Side-chain edits in a minibinder for a Stappia response regulator

The site on this response regulator from Stappia poses a problem of mixed chemistry. Its helices and an adjoining loop expose a patch of nonpolar side chains, bordered by acidic and polar groups. A binder has to cover the patch while compensating any polar group that it cuts off from water.

The target sequence, which may be one domain of the full protein, is: MTARVLIVDDAITLTGFLKDLIEQDGYLVDTADTAGTARAALSAHPPDIVLLDAELPDGTGYALCQSMRGDPLSREIPVVMMSACSRAVDIEKGQALGADAHLAKPFTASELMSVVARLLTETPGLAGRANA

The starting design is a minibinder of 81 residues: MDPRVRRFREYLSRDFATEIELAVSAVLRRGEDDPIYDRWYRRIVERVAEELGLDEEERREVAAVFVELVRERLRELRRAR

Predicted structure:
């Protein structure tokens, strides 16, 4: 069973680059450009991991992460926050709201894929889904 | 440096920094003639041209600036090794 990645970011060029990279490594990728479309995607095609921009047009990624943790459908899905500001305070905020990792923009493909692979391996029930 | 080239460099470096890093990764893995890199480079040019209202000459110029930014970043990474 191939792992599914949901990218939540309104930066269309960046999500296109990320989608191409992640699909090249054998994952399935869905994208959402708002918190609202992300919530719809979580219901329609539950992902195995979410890459989540901290700033969205209709709210914050932190708010979406927090709501995921309150919903049984999504509370165990690993969340990687993507933000331009990754000071300790920002990382602590994400952790307090349930994020599993942070990527500081700009990040490399190596940093991205390492985090994705690690979280998919460390999450119970998902270890066999990591792409070879 | 031409003031327009300087402006394109600043704009790309500010607003597309992650895309440049990902493009560098693609070039390191598969080279500059990789179809994925060609597609990304075209997407960046189209996006910038739309946002700034660029003519054909300016589109070619911003494309050249993007490629040079990627090459500069590659040179930096190779020196840091």
């Amino acid at each position: 069973m191939t792992a599914r990645v949901l990218i939540v970011d309104d930066a269309i060029t960046l999500t296109g680059f990320l989608k191409d990279l992640i699909e090249q490594d054998g994952y399935l990728v869905d994208t959402a450009d708002t918190a609202g479309t992300a919530r719809a995607a979580l219901s329609a095609h539950p992902p195995d991991i979410v890459l989540l921009d901290a700033e969205l047009p209709d709210g914050t990624g932190y708010a979406l992460c927090q709501s995921m943790r309150g919903d049984p459908l999504s509370r165990e899905i690993p969340v990687v926050m993507m933000s331009a500001c990754s000071r300790a305070v920002d990382i602590e905020k994400g952790q307090a709201l349930g994020a599993d990792a942070h990527l500081a923009k700009p990040f490399t493909a190596s940093e991205l894929m390492s985090v994705v692979a690690r979280l998919l391996t460390e999450t119970p029930g998902l270890a066999g889904r990591a792409n070879a | 440096m031409d003031p327009r080239v300087r402006r394109f460099r600043e704009y790309l470096s500010r607003d597309f920094a992650t895309e440049i890093e990902l493009a560098v990764s693609a070039v390191l893995r598969r080279g500059e003639d990789d179809p994925i890199y060609d597609r990304w480079y075209r997407r960046i040019v189209e996006r910038v041209a739309e946002e700034l209202g660029l003519d054909e000459e300016e589109r070619r110029e911003v494309a050249a600036v993007f490629v040079e930014l990627v090459r500069e970043r590659l040179r930096e990474l190779r020196r840091a090794r």

All structures here are computed, and each effect on binding is a judgment drawn from a modelled interface, not a measurement.

At the start, the binder's first helix lays Thr18, Glu19 and Leu22 across target Leu14, Phe17 and the loop around Pro106. Its second helix sets Trp40 against target Phe17 and Leu21, with Arg39 and Arg43 beside target Asp20. Each step edits the best design so far, called the reference, and is compared with it.

Step 1 makes the edit Trp40Tyr in the second helix, and the variant is predicted to bind far worse. The tryptophan lies against target Phe17, Asp20 and Leu21 and donates a hydrogen bond to Asp20. With tyrosine, the binder cannot be placed reliably on the target. The smaller ring probably cannot cover the same surface while presenting its donor at a suitable angle. Trp40 stays.

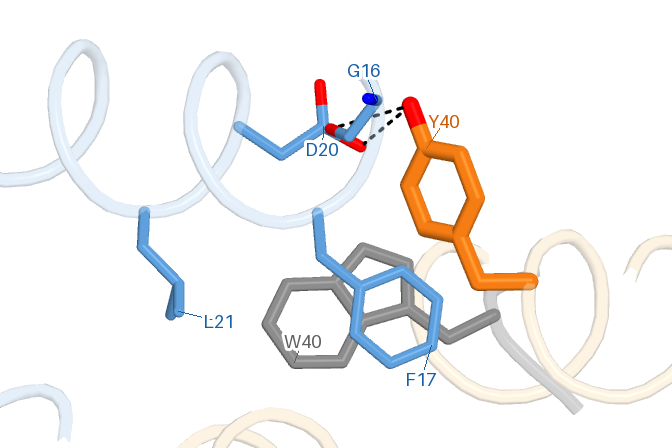
Trp40Tyr is shown with the old side chain in gray, the new one in orange, and target Gly16, Phe17, Asp20 and Leu21 in blue. These views use one predicted model apiece and draw its polar contacts as dashes; the text counts only contacts that most of the models share.

In step 2, Ala26Arg in the first helix is expected to enhance affinity. Alanine has no lasting contact with the target, whereas the long arginine reaches target Gln24 and forms a hydrogen bond. Elsewhere, binder Glu19 loses its hydrogen bond to target Thr13, binder Arg47 leaves that threonine, and binder Arg29 loses its salt bridge to target Asp25. The new bond may outweigh these losses. This variant becomes the reference.

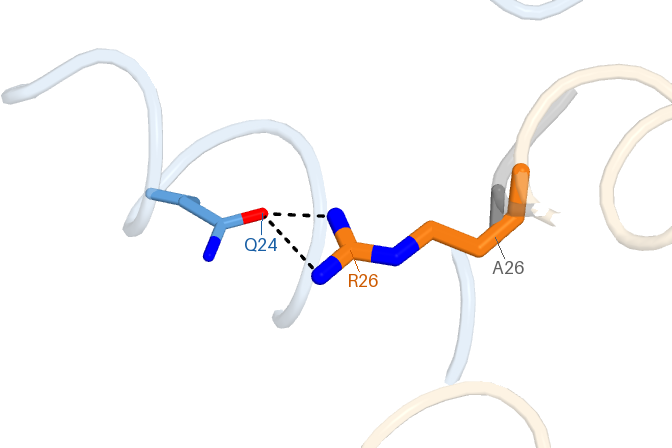
Ala26Arg is shown beside target Gln24.

Step 3, Ile44Val in the second helix, is predicted to improve binding. Isoleucine touches target Thr13 and Phe17, while valine, one carbon smaller, keeps only the contact with Phe17. Trimming the side chain may let the helix settle more comfortably against the aromatic ring, though the contacts alone do not establish this. The edit is carried forward.

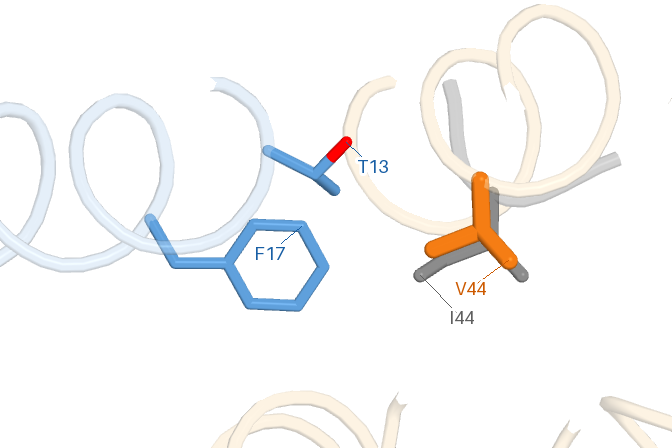
Ile44Val is shown with target Thr13 and Phe17.

Step 4 introduces Tyr41Arg, also in the second helix, and is expected to help. Neither side chain is in steady touch with the target, so the contacts do not explain the gain. Arg41 joins Arg26 and Val44 in the reference.

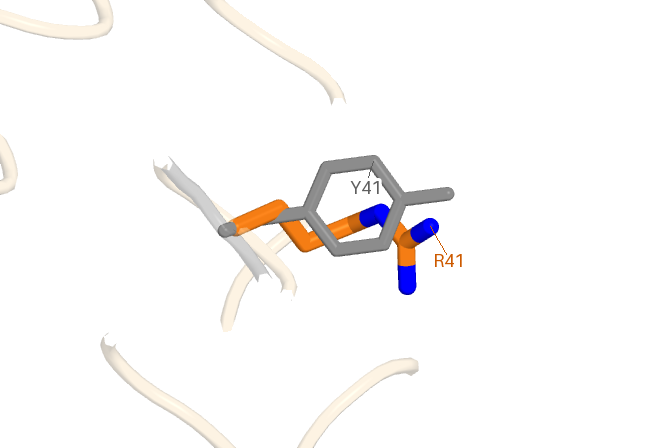
Tyr41Arg is shown with no target residue near enough to draw.

With Arg39Gly in the second helix, step 5 is expected to reduce affinity sharply. Arginine forms a salt bridge with target Asp20. Glycine offers the target no stable contact, and the binder adopts a different pose. The charge pair probably helps fix the binder's orientation, and glycine may also loosen the helix. The reference keeps Arg39.

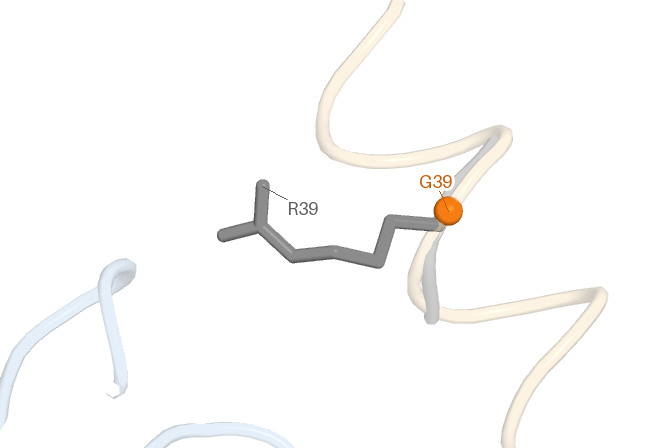
Arg39Gly is shown with the old binder laid onto the new pose and no target residue close enough to draw.

Step 6 combines Glu21Asp and Arg26Lys in the first helix with Arg39His in the second, and the result is predicted to bind far worse. In the reference, Glu21 rests on target Thr108, Arg26 hydrogen-bonds to target Gln24, and Arg39 pairs with target Asp20. The variant has no dependable placement. Although the edits look conservative, each shortens a side chain's reach, and histidine is mostly uncharged at neutral pH. Their effects cannot be separated here, and none is kept.

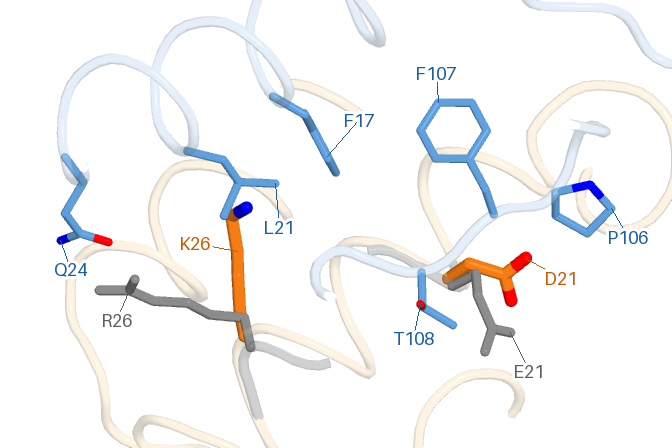
Glu21Asp and Arg26Lys are shown with the variant laid onto the earlier pose, near target Phe17, Leu21, Gln24 and Pro106 to Thr108.

Step 7 places Glu21Tyr, Leu22Met and Ser25Tyr in the first helix, a set expected to hurt binding greatly. The pose shifts, and binder position 21 moves from target Thr108 to Thr13, Leu14 and Phe17. Binder Leu22 sits among target Phe17, Leu21, Phe107, Thr108 and Ala109, whereas methionine meets Leu14 and Lys105 to Phe107. Binder Ser25 hydrogen-bonds to the target backbone at Ala109, while tyrosine does so at Ile12 and Thr13.

The shift also costs binder Trp40 its hydrogen bond to target Asp20, and binder Ala17 and Thr18 lose contacts with the loop. The added bulk may not fit the original arrangement, but no single edit can be blamed from this step. The reference is unchanged.

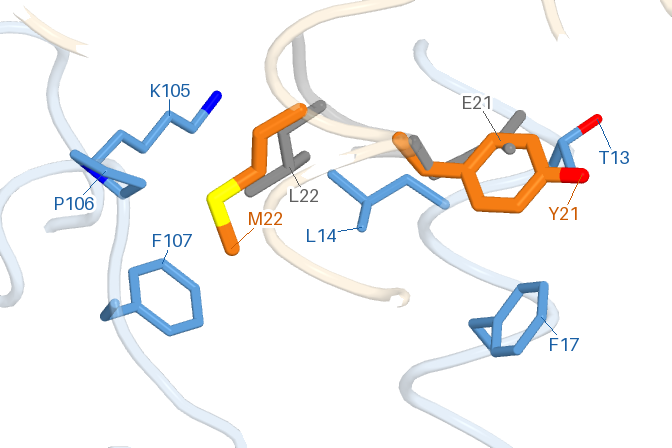
Leu22Met and Glu21Tyr are shown with the old binder laid onto the new pose, near target Thr13, Leu14, Phe17 and Lys105 to Phe107.

In step 8, Glu19Gln and Arg29Gln in the first helix accompany Arg39Leu in the second, and predicted binding is far worse. The binder docks differently, taking position 19 from target Thr13, Leu14 and Phe17 over to Pro106, Phe107 and Thr108. Binder position 29, previously free of the target, only grazes target Asp10. Leucine at binder position 39 cannot form the salt bridge to target Asp20. That loss echoes step 5 and is a plausible cause, though the other edits may contribute. All are dropped.

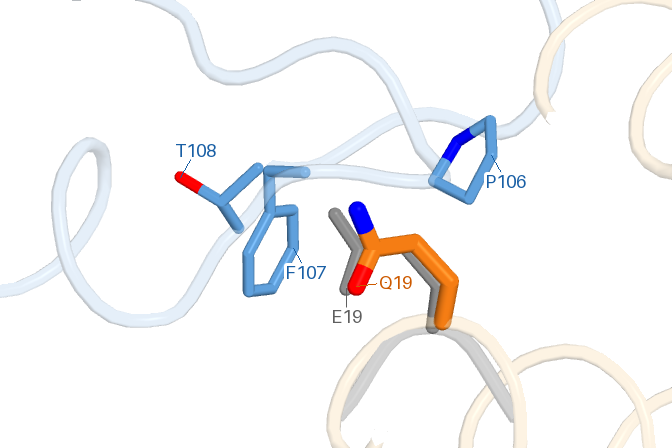
Glu19Gln is shown with the old binder laid onto the new pose, beside target Pro106, Phe107 and Thr108.

Step 9 reverses a charge in the second helix with Asp38Lys, and the variant is predicted to bind about as well as the reference. Neither residue engages the target, which fits a position that tolerates either charge. The reference retains the aspartate.

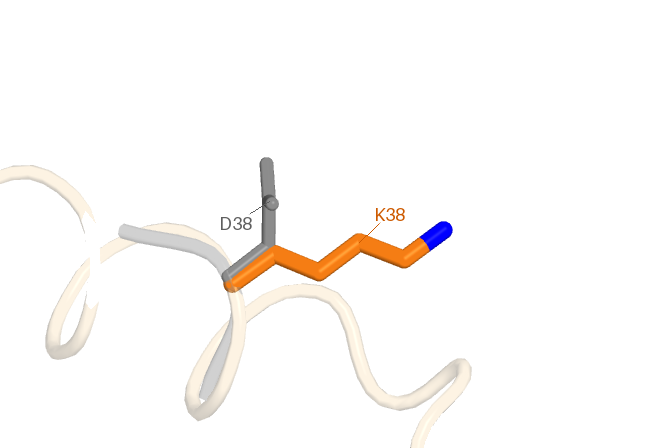
Asp38Lys is shown with no target residue in drawing range.

Step 10 joins Tyr11Lys in the first helix with Asp38Lys and Arg43Trp in the second, and together they are expected to enhance affinity. Binder positions 11 and 38 have no steady target contact before or after. Position 43 trades a salt bridge with target Asp20 for an indole ring lying over target Gly16, Phe17 and Asp20. Binder Glu19 regains its hydrogen bond to target Thr13, and binder Arg47 touches that threonine again.

Glycine leaves an open spot on a helix surface that a flat ring can cover, so the tryptophan is a plausible source of the gain, especially as Asp38Lys alone makes little difference. No variant separates it from Tyr11Lys, however. All three edits enter the reference.

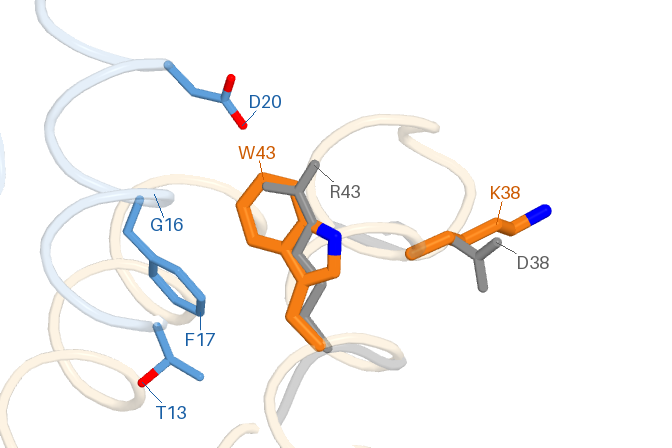
Arg43Trp and Asp38Lys are shown with target Thr13, Gly16, Phe17 and Asp20.

Step 11, Glu19Ala in the first helix, is expected to hurt. The glutamate runs along target Thr13, Leu14 and Phe17, hydrogen-bonding to Thr13 and to the backbone of Leu14. Alanine reaches only Phe17. Binder Glu21 also slips from target Thr108 to Pro106, and binder Arg47 leaves target Thr13. Lost hydrogen bonds and reduced coverage could both matter, and Glu19 stays.

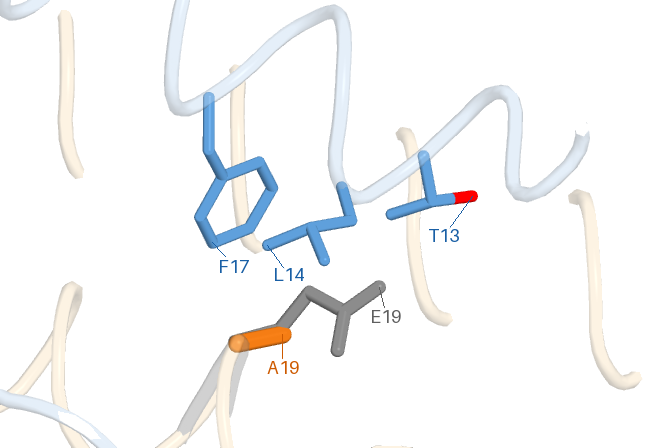
Glu19Ala is shown against target Thr13, Leu14 and Phe17.

Step 12 puts Glu19Met at the same position and is predicted to bind worse. Methionine preserves the contacts with target Thr13, Leu14 and Phe17 but makes none of the glutamate's hydrogen bonds. Binder Phe16 and Arg47 both lose touch with target Thr13. Binder Lys11 gains salt bridges to target Asp10 and Asp53, although it also approaches the like charge of target Lys105. Nonpolar coverage seems unable to replace the carboxylate at position 19, and the edit is not kept.

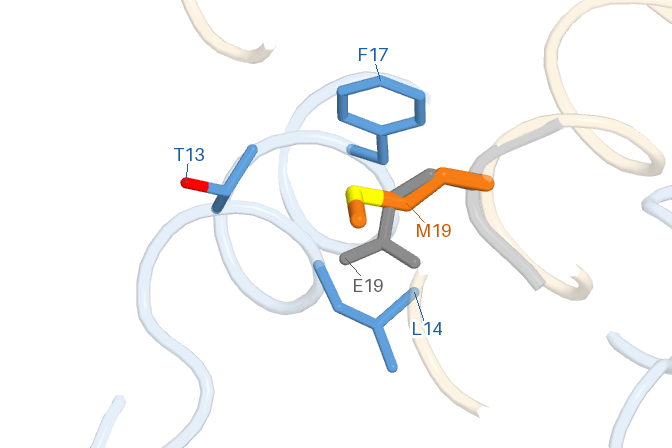
Glu19Met is shown against target Thr13, Leu14 and Phe17.

In step 13, Glu21Tyr is made alone in the first helix, and a large drop in affinity is expected. The glutamate lies against target Phe107 and Thr108, while the tyrosine variant finds no well-defined pose. A bulky ring may fit poorly beside this loop. This edit could therefore account for the outcome of step 7, though that does not show its companions there to be harmless. Glu21 remains.

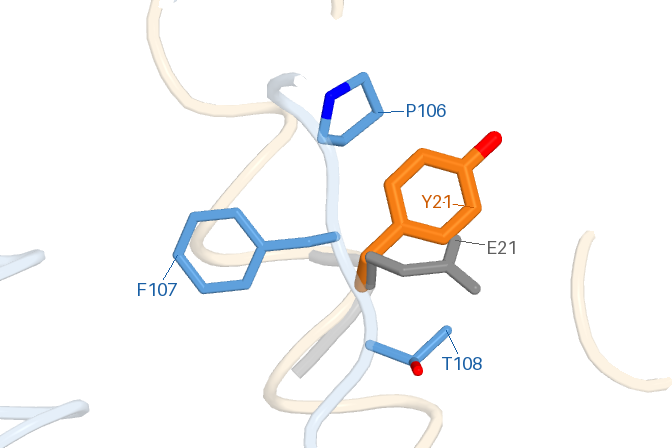
Glu21Tyr is shown with the variant laid onto the earlier pose, beside target Pro106, Phe107 and Thr108.

Step 14, Phe16Glu in the first helix, is expected to reduce affinity. The phenyl ring leans on target Thr13, and glutamate replaces that contact with a hydrogen bond to the same residue. The bond probably does not repay the lost packing and the cost of partly dehydrating a charge. The reference keeps Phe16.

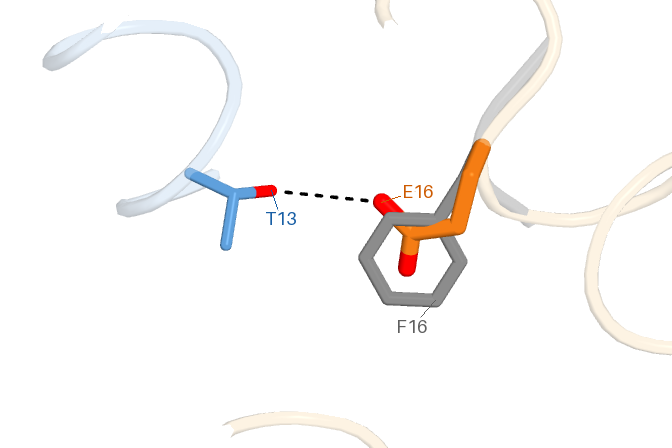
Phe16Glu is shown next to target Thr13.

Step 15 makes the edit Arg39Tyr in the second helix, giving a variant predicted to bind far worse. The salt bridge to target Asp20 disappears, tyrosine finds no steady partner, and the binder takes up another pose. Since a large ring fares much as glycine does, the missing feature is more likely a well-placed positive charge than bulk. Arg39 is retained.

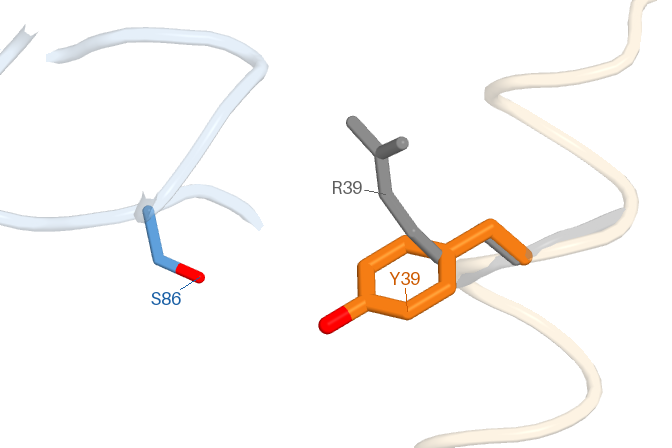
Arg39Tyr is shown with the old binder laid onto the new pose, near target Ser86.

With Glu19Thr in the first helix, step 16 is expected to hurt binding. Threonine still touches target Thr13, Leu14 and Phe17, but the hydrogen bonds to Thr13 and the Leu14 backbone are gone, and binder Arg47 again leaves target Thr13. The hydroxyl presumably sits too close to the binder's backbone to stand in for the carboxylate. As with alanine and methionine, the missing hydrogen bonds are a likely cause. The edit is set aside.

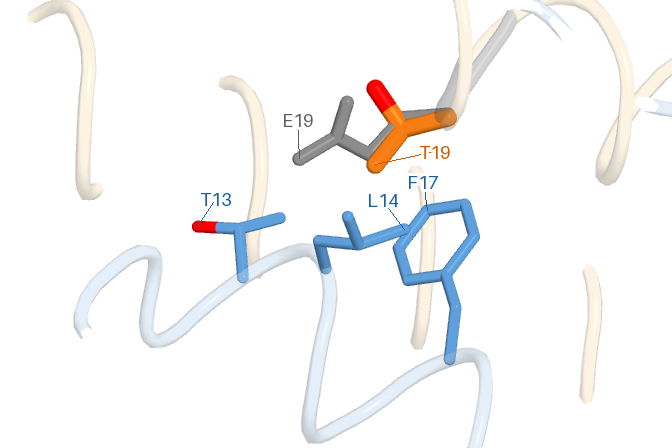
Glu19Thr is shown with target Thr13, Leu14 and Phe17.

Step 17, Glu21Ala in the first helix, is predicted to bind far worse. Where glutamate rests on target Phe107 and Thr108, alanine only brushes Phe107, and the neighboring binder Leu22 loses contact with target Leu21. Together with the tyrosine variants and the aspartate of step 6, this suggests a need for a long, slender side chain, although the contacts leave the role of its charge unexplained. Glu21 stays.

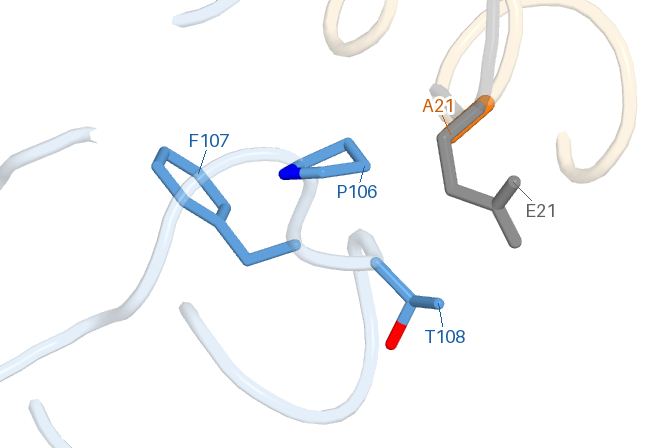
Glu21Ala is shown beside target Pro106, Phe107 and Thr108.

The best design overall is the reference from step 10, which carries Tyr11Lys, Ala26Arg, Asp38Lys, Tyr41Arg, Arg43Trp and Ile44Val. It is predicted to bind far better than the starting design, and its interface is modelled with confidence.

Its sequence is: MDPRVRRFREKLSRDFATEIELAVSRVLRRGEDDPIYKRWRRWVVERVAEELGLDEEERREVAAVFVELVRERLRELRRAR

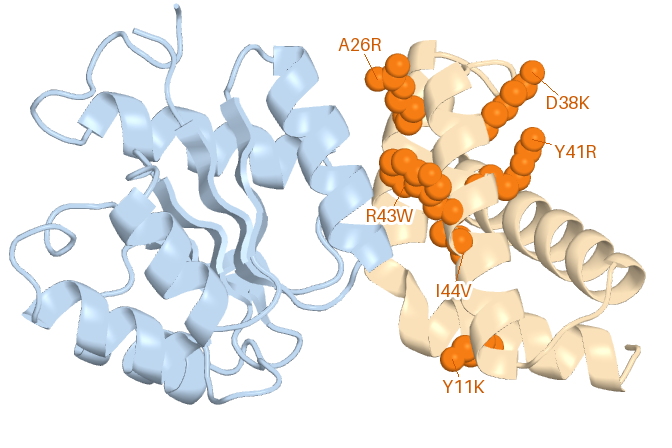
The whole final complex is shown with the target in pale blue, the binder in pale orange, and side chains that differ from the start as orange spheres.

Against this target, the predictions favor a binder that surrounds target Phe17 with nonpolar surface and holds the edges of the patch with long polar side chains. On the first helix, they favor glutamate at position 19 for hydrogen bonds to target Thr13 and the Leu14 backbone, and glutamate at 21 against target Phe107 and Thr108. Phenylalanine is preferred to glutamate at 16, and arginine at 26 reaches target Gln24. Binder Ala17, Thr18 and Leu22 also line the interface, though none is edited on its own.

On the second helix, the predictions favor arginine at 39 to pair with target Asp20, tryptophan at 40 to bond to that aspartate while covering target Phe17 and Leu21, and a compact valine at 44. Tryptophan at 43, over target Gly16, is supported as part of a combined edit, and arginine at 41 is favored without an evident contact. The predictions argue against removing the charge at 39, shrinking the ring at 40, placing a very small or aromatic residue at 21, and giving up the hydrogen bonds at 19 for packing alone.